# Reshaping a minibinder for holo-[acyl-carrier-protein] synthase

The starting design is a helical minibinder of 74 residues that has no dependable modelled position on its target, holo-[acyl-carrier-protein] synthase from Lentisphaerota. All structures and binding outcomes here come from computation, not measurement.

Target sequence: MILGMGTDIVEISRIRKILKKNSYEFLSKVFTRKELRESQAKKNSAEYLAGRWAVKEAVSKALGCGIGSDCSWKDINTANDAKGAPKTSLSGTALKTSRKKHAGKIHVSISHEKDFAIATVILEK

Starting binder sequence: GHSSESSKYDFDYNEEERRAAFKEFLRFMKRLGSTSKEVRKLAERNMKKVERIFRKQLGEEKFDKMFKRVEKEQ

Here is the predicted structure of the unmutated complex.
């Protein structure tokens, strides 16, 4: 049973500008250590991180709370499985919020082109 | 009989929410698709991926029924 859904689109150039400024302080407030580590192995780090940013926004929309005290940036981690498919896991207050909604599974779709990344998150019981 | 306390819900209370969410998703993809050729291509690919998820979770019959209702509701 589908309990919630959110979608977000992110301009990749926005992330590229942050990376060029070497803004590790900002990056570490938004992305998990695992996400940052995985991005360093990518040929196009900006594209990779734009997708993860879009997922975090989409999760917050699917939960109905937005990014904040009930769903923080770093409570949301997305990593690729062995087939390269994105898998999202929640921790902290985002996990507590998802449990209050009785969400059991998280489905994630990420797509990108030259200038944009889009993500959709679907919460299932 | 007039005893209503013995009645039970047996409908899927998420069915209406599921349909509404999918309808809003399709509207958003359509809006995005009218902004540029690049964004339309992106939106179309994202729609196909989301449809696969819904089909897998609902099954073909339930998905087709939901999709037809969404098309009627425009």
């Amino acid at each position: 049973m589908i309990l919630g859904m959110g979608t977000d689109i992110v301009e990749i150039s926005r992330i590229r500008k942050i990376l060029k400024k070497n803004s590790y302080e900002f990056l570490s407030k938004v992305f998990t250590r695992k996400e940052l580590r995985e991005s360093q192995a990518k040929k196009n780090s900006a594209e990779y991180l734009a997708g993860r940013w879009a997922v975090k926004e989409a999760v917050s929309k699917a939960l109905g709370c937005g990014i904040g005290s009930d769903c923080s940036w770093k409570d949301i981690n997305t990593a690729n499985d062995a087939k390269g498919a994105p898998k999202t896991s929640l921790s902290g207050t985002a996990l507590k919020t998802s449990r209050k909604k009785h969400a059991g599974k998280i489905h994630v779709s990420i797509s990108h082109e030259k200038d944009f990344a889009i993500a959709t998150v679907i919460l299932e019981k | 009989g007039h005893s209503s306390e013995s009645s039970k819900y047996d409908f899927d209370y998420n069915e209406e929410e599921r349909r509404a969410a999918f309808k809003e998703f399709l509207r958003f993809m359509k809006r995005l698709g009218s902004t540029s050729k690049e964004v339309r291509k992106l939106a179309e690919r994202n729609m196909k991926k989301v449809e696969r998820i819904f089909r897998k979770q609902l099954g073909e019959e339930k998905f087709d029924k939901m999709f037809k209702r969404v098309e009627k509701e425009q």

Each step makes substitutions in the best design so far and is judged against that binder.

## Step 1: Val39 to Ala

Val39, in the binder's third helix, has no assignable target contacts. Trimming it to alanine is expected to hurt binding. The binder's position remains uncertain, and valine stays.

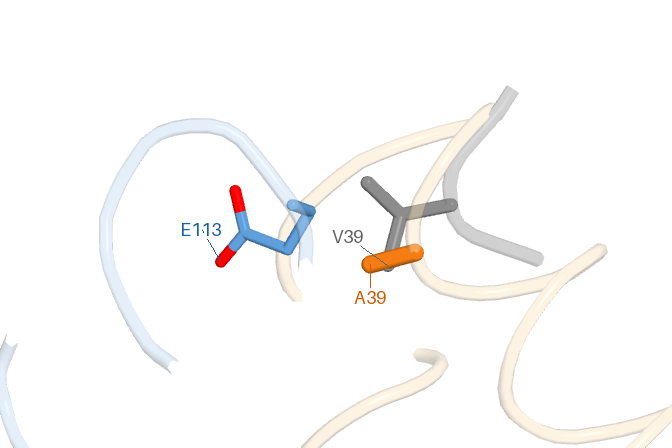
Val39 to Ala near target Glu113, with the old binder laid onto the new pose, the old side chain gray, the new one orange and the target residue blue. Each close-up shows one of several predicted models, with close polar atoms joined by dashes; the text counts only contacts that most of the models share.

## Step 2: Met29 to Ser

Met29, a hydrophobic residue in the binder's second helix with no established partner, becomes a small, polar serine. Predicted binding is weaker, so methionine is kept. No reliable contacts emerge, though serine's low preference for helices may contribute.

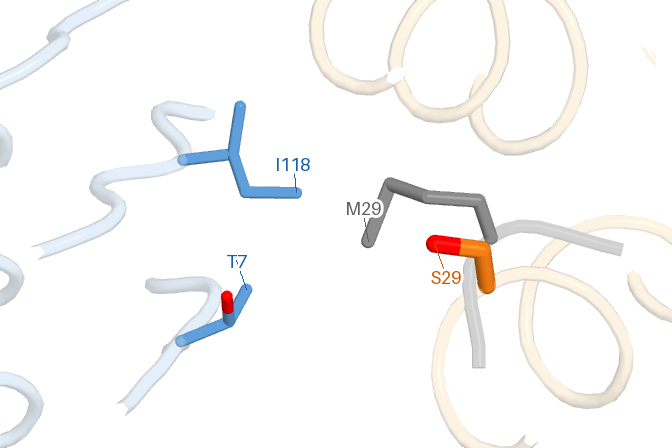
Met29 to Ser, with target Thr7 and Ile118.

## Step 3: Met29 to Phe, Glu38 to Gln

Binder Met29 becomes aromatic, while Glu38 in the third helix loses its negative charge. Neither has known contacts. The pair is computed to be unfavorable and is dropped. With the placement still unresolved, the loss cannot be traced to either substitution.

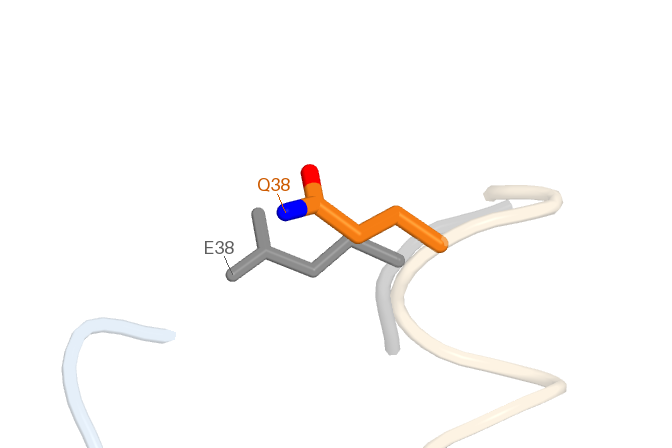
Glu38 to Gln, with the old binder laid onto the new pose and no target residue close enough to draw.

## Step 4: Glu38 to His, Arg45 to Asn

Two charged residues of the binder's third helix, neither with a defined partner, give way to largely neutral polar ones. Binding is predicted to weaken. There is no trustworthy interface to explain why, and the starting design stands.

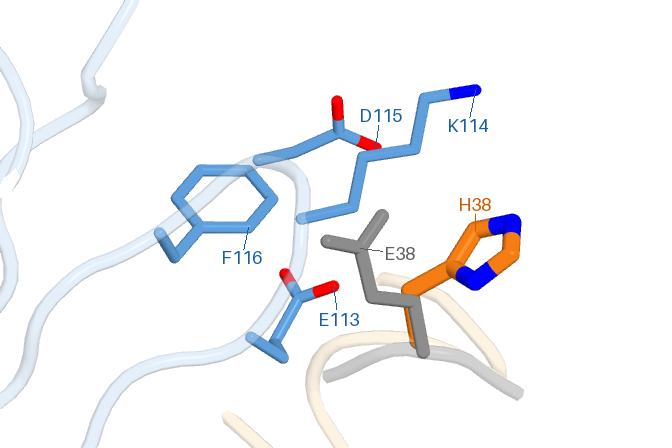
Glu38 to His, with target Glu113, Lys114, Asp115 and Phe116.

## Step 5: Leu42 to Ile, Val50 to Trp

In the same helix, Leu42 becomes its beta-branched isomer and Val50 a bulky tryptophan. What the old residues touch is unknown. These substitutions are expected to hurt and are discarded, with the binder still lacking a clear seat.

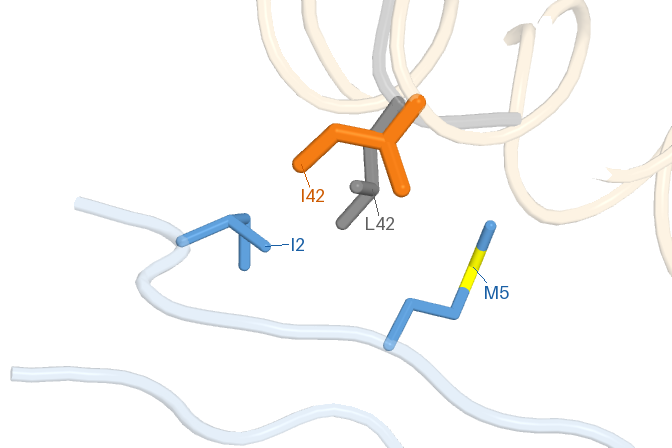
Leu42 to Ile near target Ile2 and Met5, with the old binder laid onto the new pose.

## Step 6: Leu32 to Ile, Leu42 to Ser, Lys49 to Arg

Binder Leu32 in the second helix and Lys49 in the third change conservatively, while Leu42 becomes small and polar. None has established contacts. The combination is computed to be unfavorable and is not kept. Losing hydrophobic surface may matter, but the placement is too uncertain to confirm that.

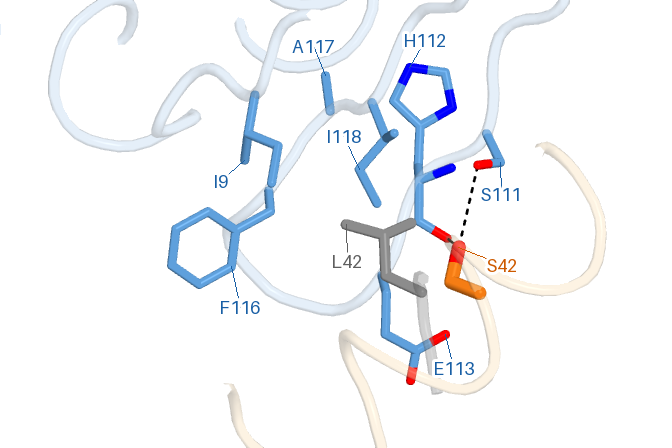
Leu42 to Ser, with target residues including Ile9, Phe116 and Ile118.

## Step 7: Leu42 to Phe, Ile53 to Val

The binder's third helix gains a ring at position 42 and loses a carbon at 53, both without known partners. Predicted binding is weaker than for the starting design, which stays. No dependable contacts appear to supply a reason.

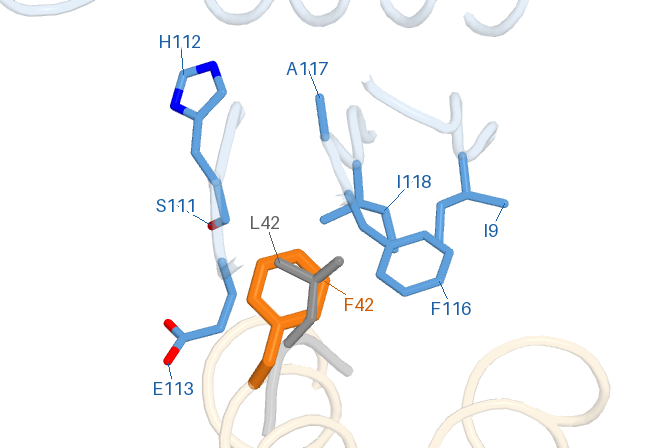
Leu42 to Phe, with target residues including Ile9, His112 and Phe116.

## Step 8: Ala21 to Asp, Met29 to Glu

Two nonpolar residues of the binder's second helix, their contacts undetermined, become acidic. This is expected to hurt, and both are left as they were. The pose stays unsettled; aspartate may destabilize the helix, or the new charges may be costly to bury.

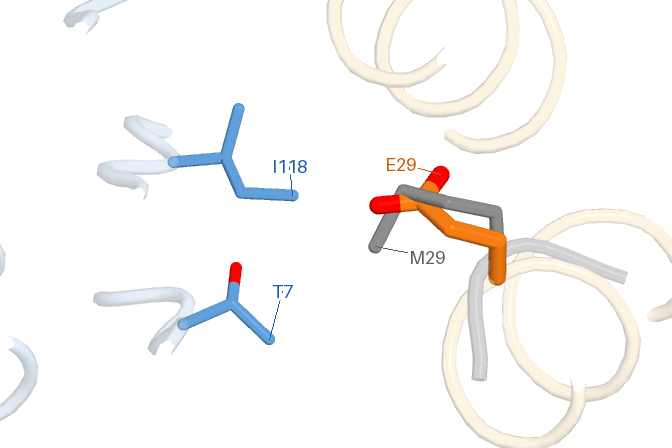
Met29 to Glu, with target Thr7 and Ile118.

## Step 9: Glu38 to Gln, Asn46 to Glu

The binder's third helix loses a negative charge at position 38 and gains one at 46. Neither old residue has an assignable partner. Predicted binding is far stronger, and this becomes the best design so far.

The binder now has a defined position. Its Gln38 rests against target loop residues Glu113 and Asp115, hydrogen bonding to the Asp115 side chain and the backbone of Lys114 and Asp115. Binder Glu46 lies against Ile118 on the target's strands and hydrogen bonds to Ser109, Ser111 and Thr120, including the backbone of Thr120.

A neutral amide probably suits the acidic loop better than a carboxylate does, while glutamate can accept hydrogen bonds from the clustered hydroxyls. Neither substitution earns sole credit, and Gln38 also appears in the unfavorable pair of step 3.

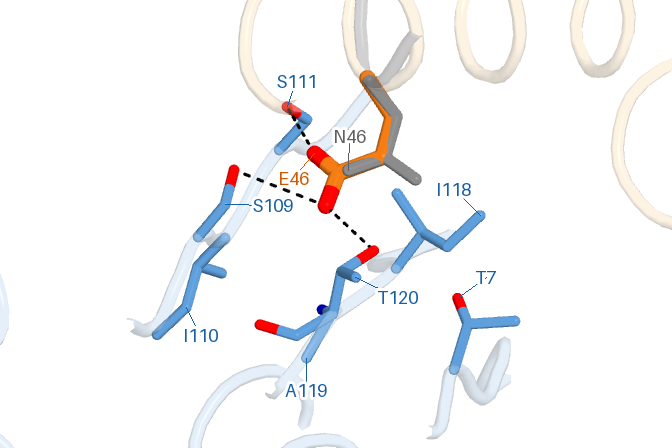
Asn46 to Glu, with target residues including Ser109, Ser111, Ile118 and Thr120.

## Step 10: Phe54 to Val, Gln57 to Tyr

Farther along the third helix, binder Phe54 covers target Met5 and Ile122, and binder Gln57 touches target Glu124. Shrinking the first and making the second aromatic is computed to be strongly unfavorable, so both are retained. The variant has no reliable placement. Valine may be too short to cover the hydrophobic patch, although the tyrosine could also be responsible.

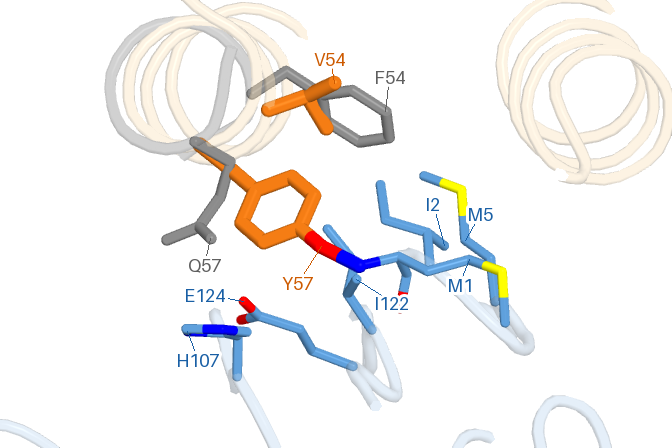
Phe54 to Val and Gln57 to Tyr, with target residues including Met5, His107, Ile122 and Glu124.

## Step 11: Glu46 to Asp, Lys49 to Ser, Val50 to Tyr

Binder Glu46 engages the target's hydroxyl cluster, and Lys49 hydrogen bonds to target Ser111 and the Ile110 backbone. Both are shortened, while binder Val50, which sits on target Thr120, is enlarged. Predicted binding is much weaker, and the variant is dropped.

The defined pose disappears. Shorter side chains may fail to reach their partners, and tyrosine may crowd the strands, but these effects cannot be separated.

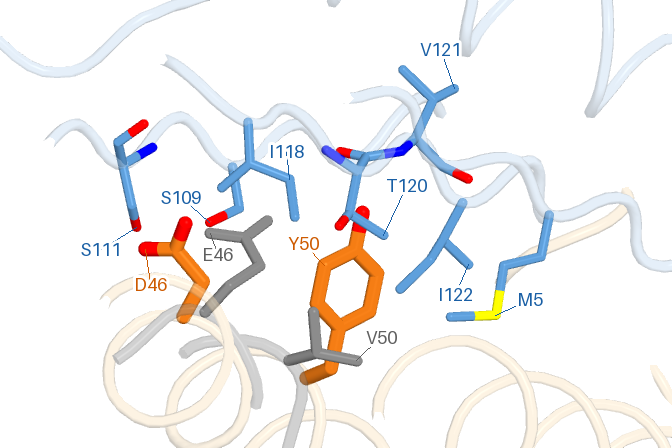
Glu46 to Asp and Val50 to Tyr near target Ser109, Ser111 and Thr120, with the variant laid onto the earlier design's pose.

## Step 12: Arg18 to Tyr

Arg18, in the binder's second helix, makes no lasting contact with the target. Replacing it with tyrosine is expected to help, and the substitution is carried forward.

Tyr18 lies against target Met1, Ile2 and Glu124, hydrogen bonding to the Met1 backbone and to Glu124. Its ring plausibly gives the target's nonpolar N-terminus a surface to rest on while holding a hydroxyl near polar partners. Elsewhere, binder Met29 gains contact with target Thr7 and binder Gln57 with target His107, while binder Ala21 leaves target Met5.

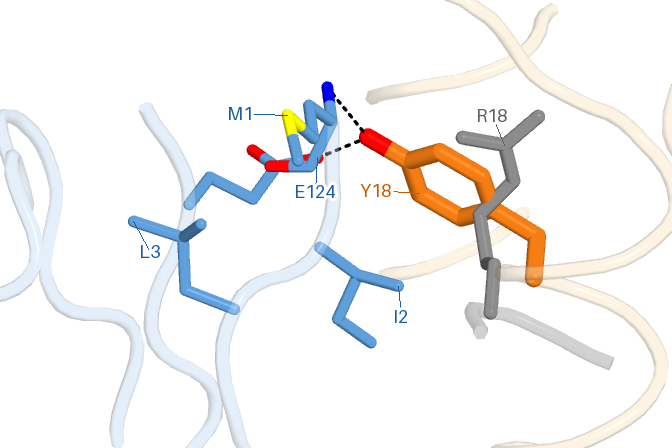
Arg18 to Tyr, with target Met1, Ile2, Leu3 and Glu124.

## Step 13: Val39 to Leu

Binder Val39, which touches target Phe116, grows by one carbon. Predicted binding is about the same, so the best design so far keeps valine.

Leucine meets the same ring, suggesting that either aliphatic residue serves. Binder Asn14 gains a hydrogen bond to the target's Ile2 backbone, and binder Ala21 and Lys49 reach target Met5 and Ser109, respectively. Binder Met29 loses target Thr7.

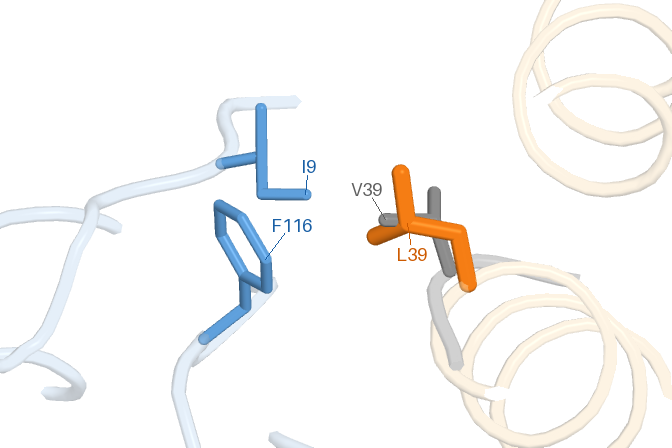
Val39 to Leu, with target Ile9 and Phe116.

## Step 14: Glu17 to Gln

Glu17, in the binder's second helix, leans on target Met1. Neutralizing it leaves computed binding essentially unchanged, and the substitution is not adopted. Gln17 keeps that contact, although binder Tyr18 no longer packs against Met1. The charge at position 17 seems to matter little.

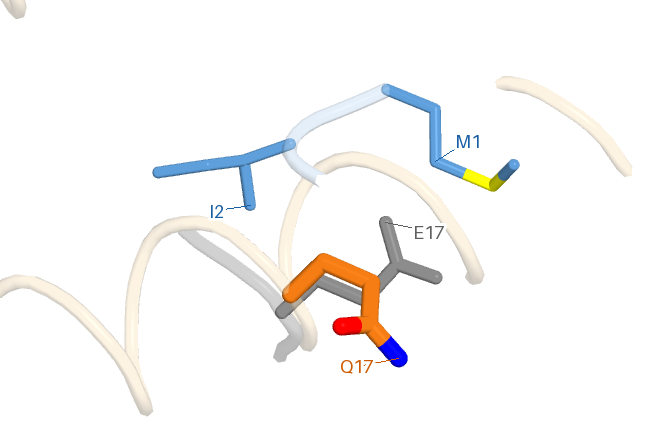
Glu17 to Gln, with target Met1 and Ile2.

## Step 15: Glu17 to Tyr, Phe28 to Ser, Arg45 to Tyr

In the binder's second helix, Glu17 touches target Met1 and Phe28 covers target Thr7. In the third, Arg45 lies along target Ser111, hydrogen bonds to the His112 backbone and forms a salt bridge with Glu113. Together the substitutions are expected to hurt badly, and none is kept.

Tyr17 still meets Met1, but Ser28 only grazes Thr7, and Tyr45 scarcely reaches Ser111 and Glu113. Binder Gln38 and Glu46 also lose some contacts. The missing ring at 28 and positive charge at 45 are both plausible causes.

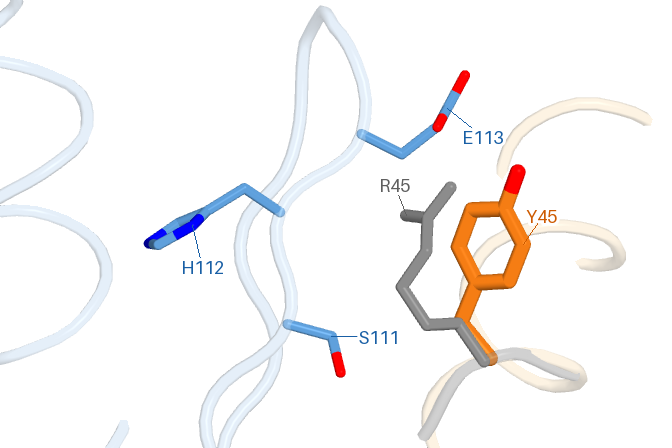
Arg45 to Tyr, with target Ser111, His112 and Glu113.

## Step 16: Val39 to Leu, Lys41 to Arg, Lys56 to Ser

All three positions lie in the binder's third helix. Val39 touches target Phe116, Lys41 forms a salt bridge with target Glu113, and Lys56 has no persistent partner. The combination is computed to be favorable and becomes the best design so far.

Leu39 and Arg41 keep their predecessors' contacts, and Ser56 finds no steady one. Binder Asn14 bonds to the target's Ile2 backbone, Ala21 regains target Met5, Glu46 shifts its packing from target Ser109 to Ser111, and Met29 loses target Thr7. Since Leu39 alone makes little difference, the gain probably needs Arg41, Ser56 or both, but the contacts do not settle why.

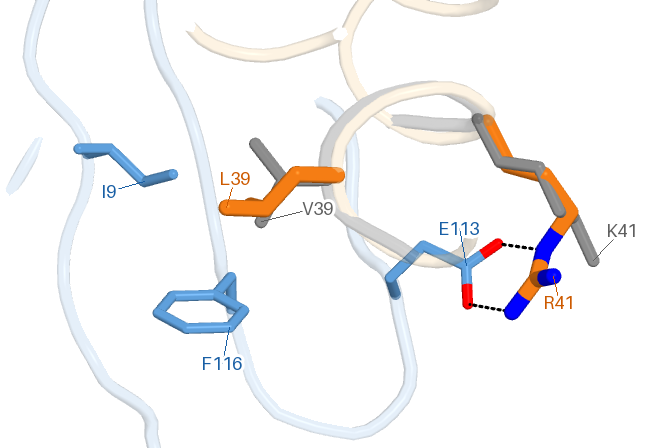
Val39 to Leu and Lys41 to Arg, with target Ile9, Glu113 and Phe116.

## Step 17: Leu42 to Lys

Binder Leu42 nestles among target Ile9, Ser111, His112, Glu113, Phe116 and Ile118. With lysine in its place, predicted binding is far weaker, so leucine stays.

Lys42 merely brushes Ser111 and His112, and the binder shifts. Its Glu17 now meets target Leu3 and its Glu24 meets target Met5 and Gly6. Binder Asn14 and Tyr18 lose their hydrogen bonds to the target backbone, and Ala21 leaves target Met5. The likely cause is the cost of burying a charge in a largely hydrophobic site.

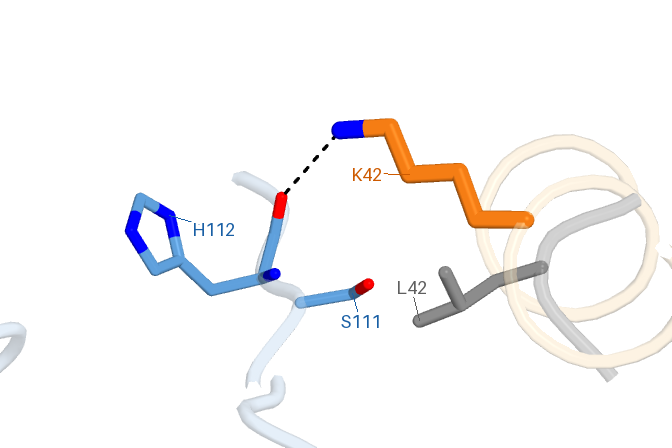
Leu42 to Lys near target Ser111 and His112, with the old binder laid onto the new pose.

## The resulting design

The best design overall comes from step 16, with predicted binding far stronger than at the start and a confidently modelled interface. It carries Arg18 to Tyr, Glu38 to Gln, Val39 to Leu, Lys41 to Arg, Asn46 to Glu and Lys56 to Ser.

Final binder sequence: GHSSESSKYDFDYNEEEYRAAFKEFLRFMKRLGSTSKQLRRLAEREMKKVERIFRSQLGEEKFDKMFKRVEKEQ

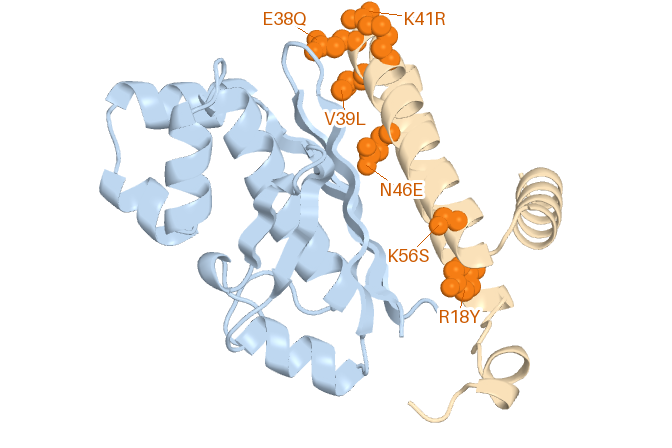
The whole final complex, with the target pale blue, the binder pale orange and side chains that differ from the start as orange spheres.

## What this target wants from a binder

The predictions favor a third helix laid across the target's strands, with leucine at binder position 42 against target Ile9, Phe116 and Ile118, and valine or leucine at 39. They favor long polar side chains nearby: binder Glu46 and Lys49 at the target's hydroxyl cluster, neutral Gln38 at its acidic loop, and positive residues at 41 and 45 beside target Glu113.

In the modelled interface, binder Tyr18 holds the target's N-terminus and Glu124, while binder Phe25, Phe28, Val50, Ile53 and Phe54 cover the surface around target Met5, Thr7, Thr120 and Ile122.

The predictions argue most directly against lysine at 42, and isoleucine, serine and phenylalanine there appear only in unfavorable combinations. They also disfavor combinations that shorten Glu46 and Lys49, enlarge Val50, remove the ring of Phe28 or Phe54, or replace Arg45, although none of those substitutions is tested alone.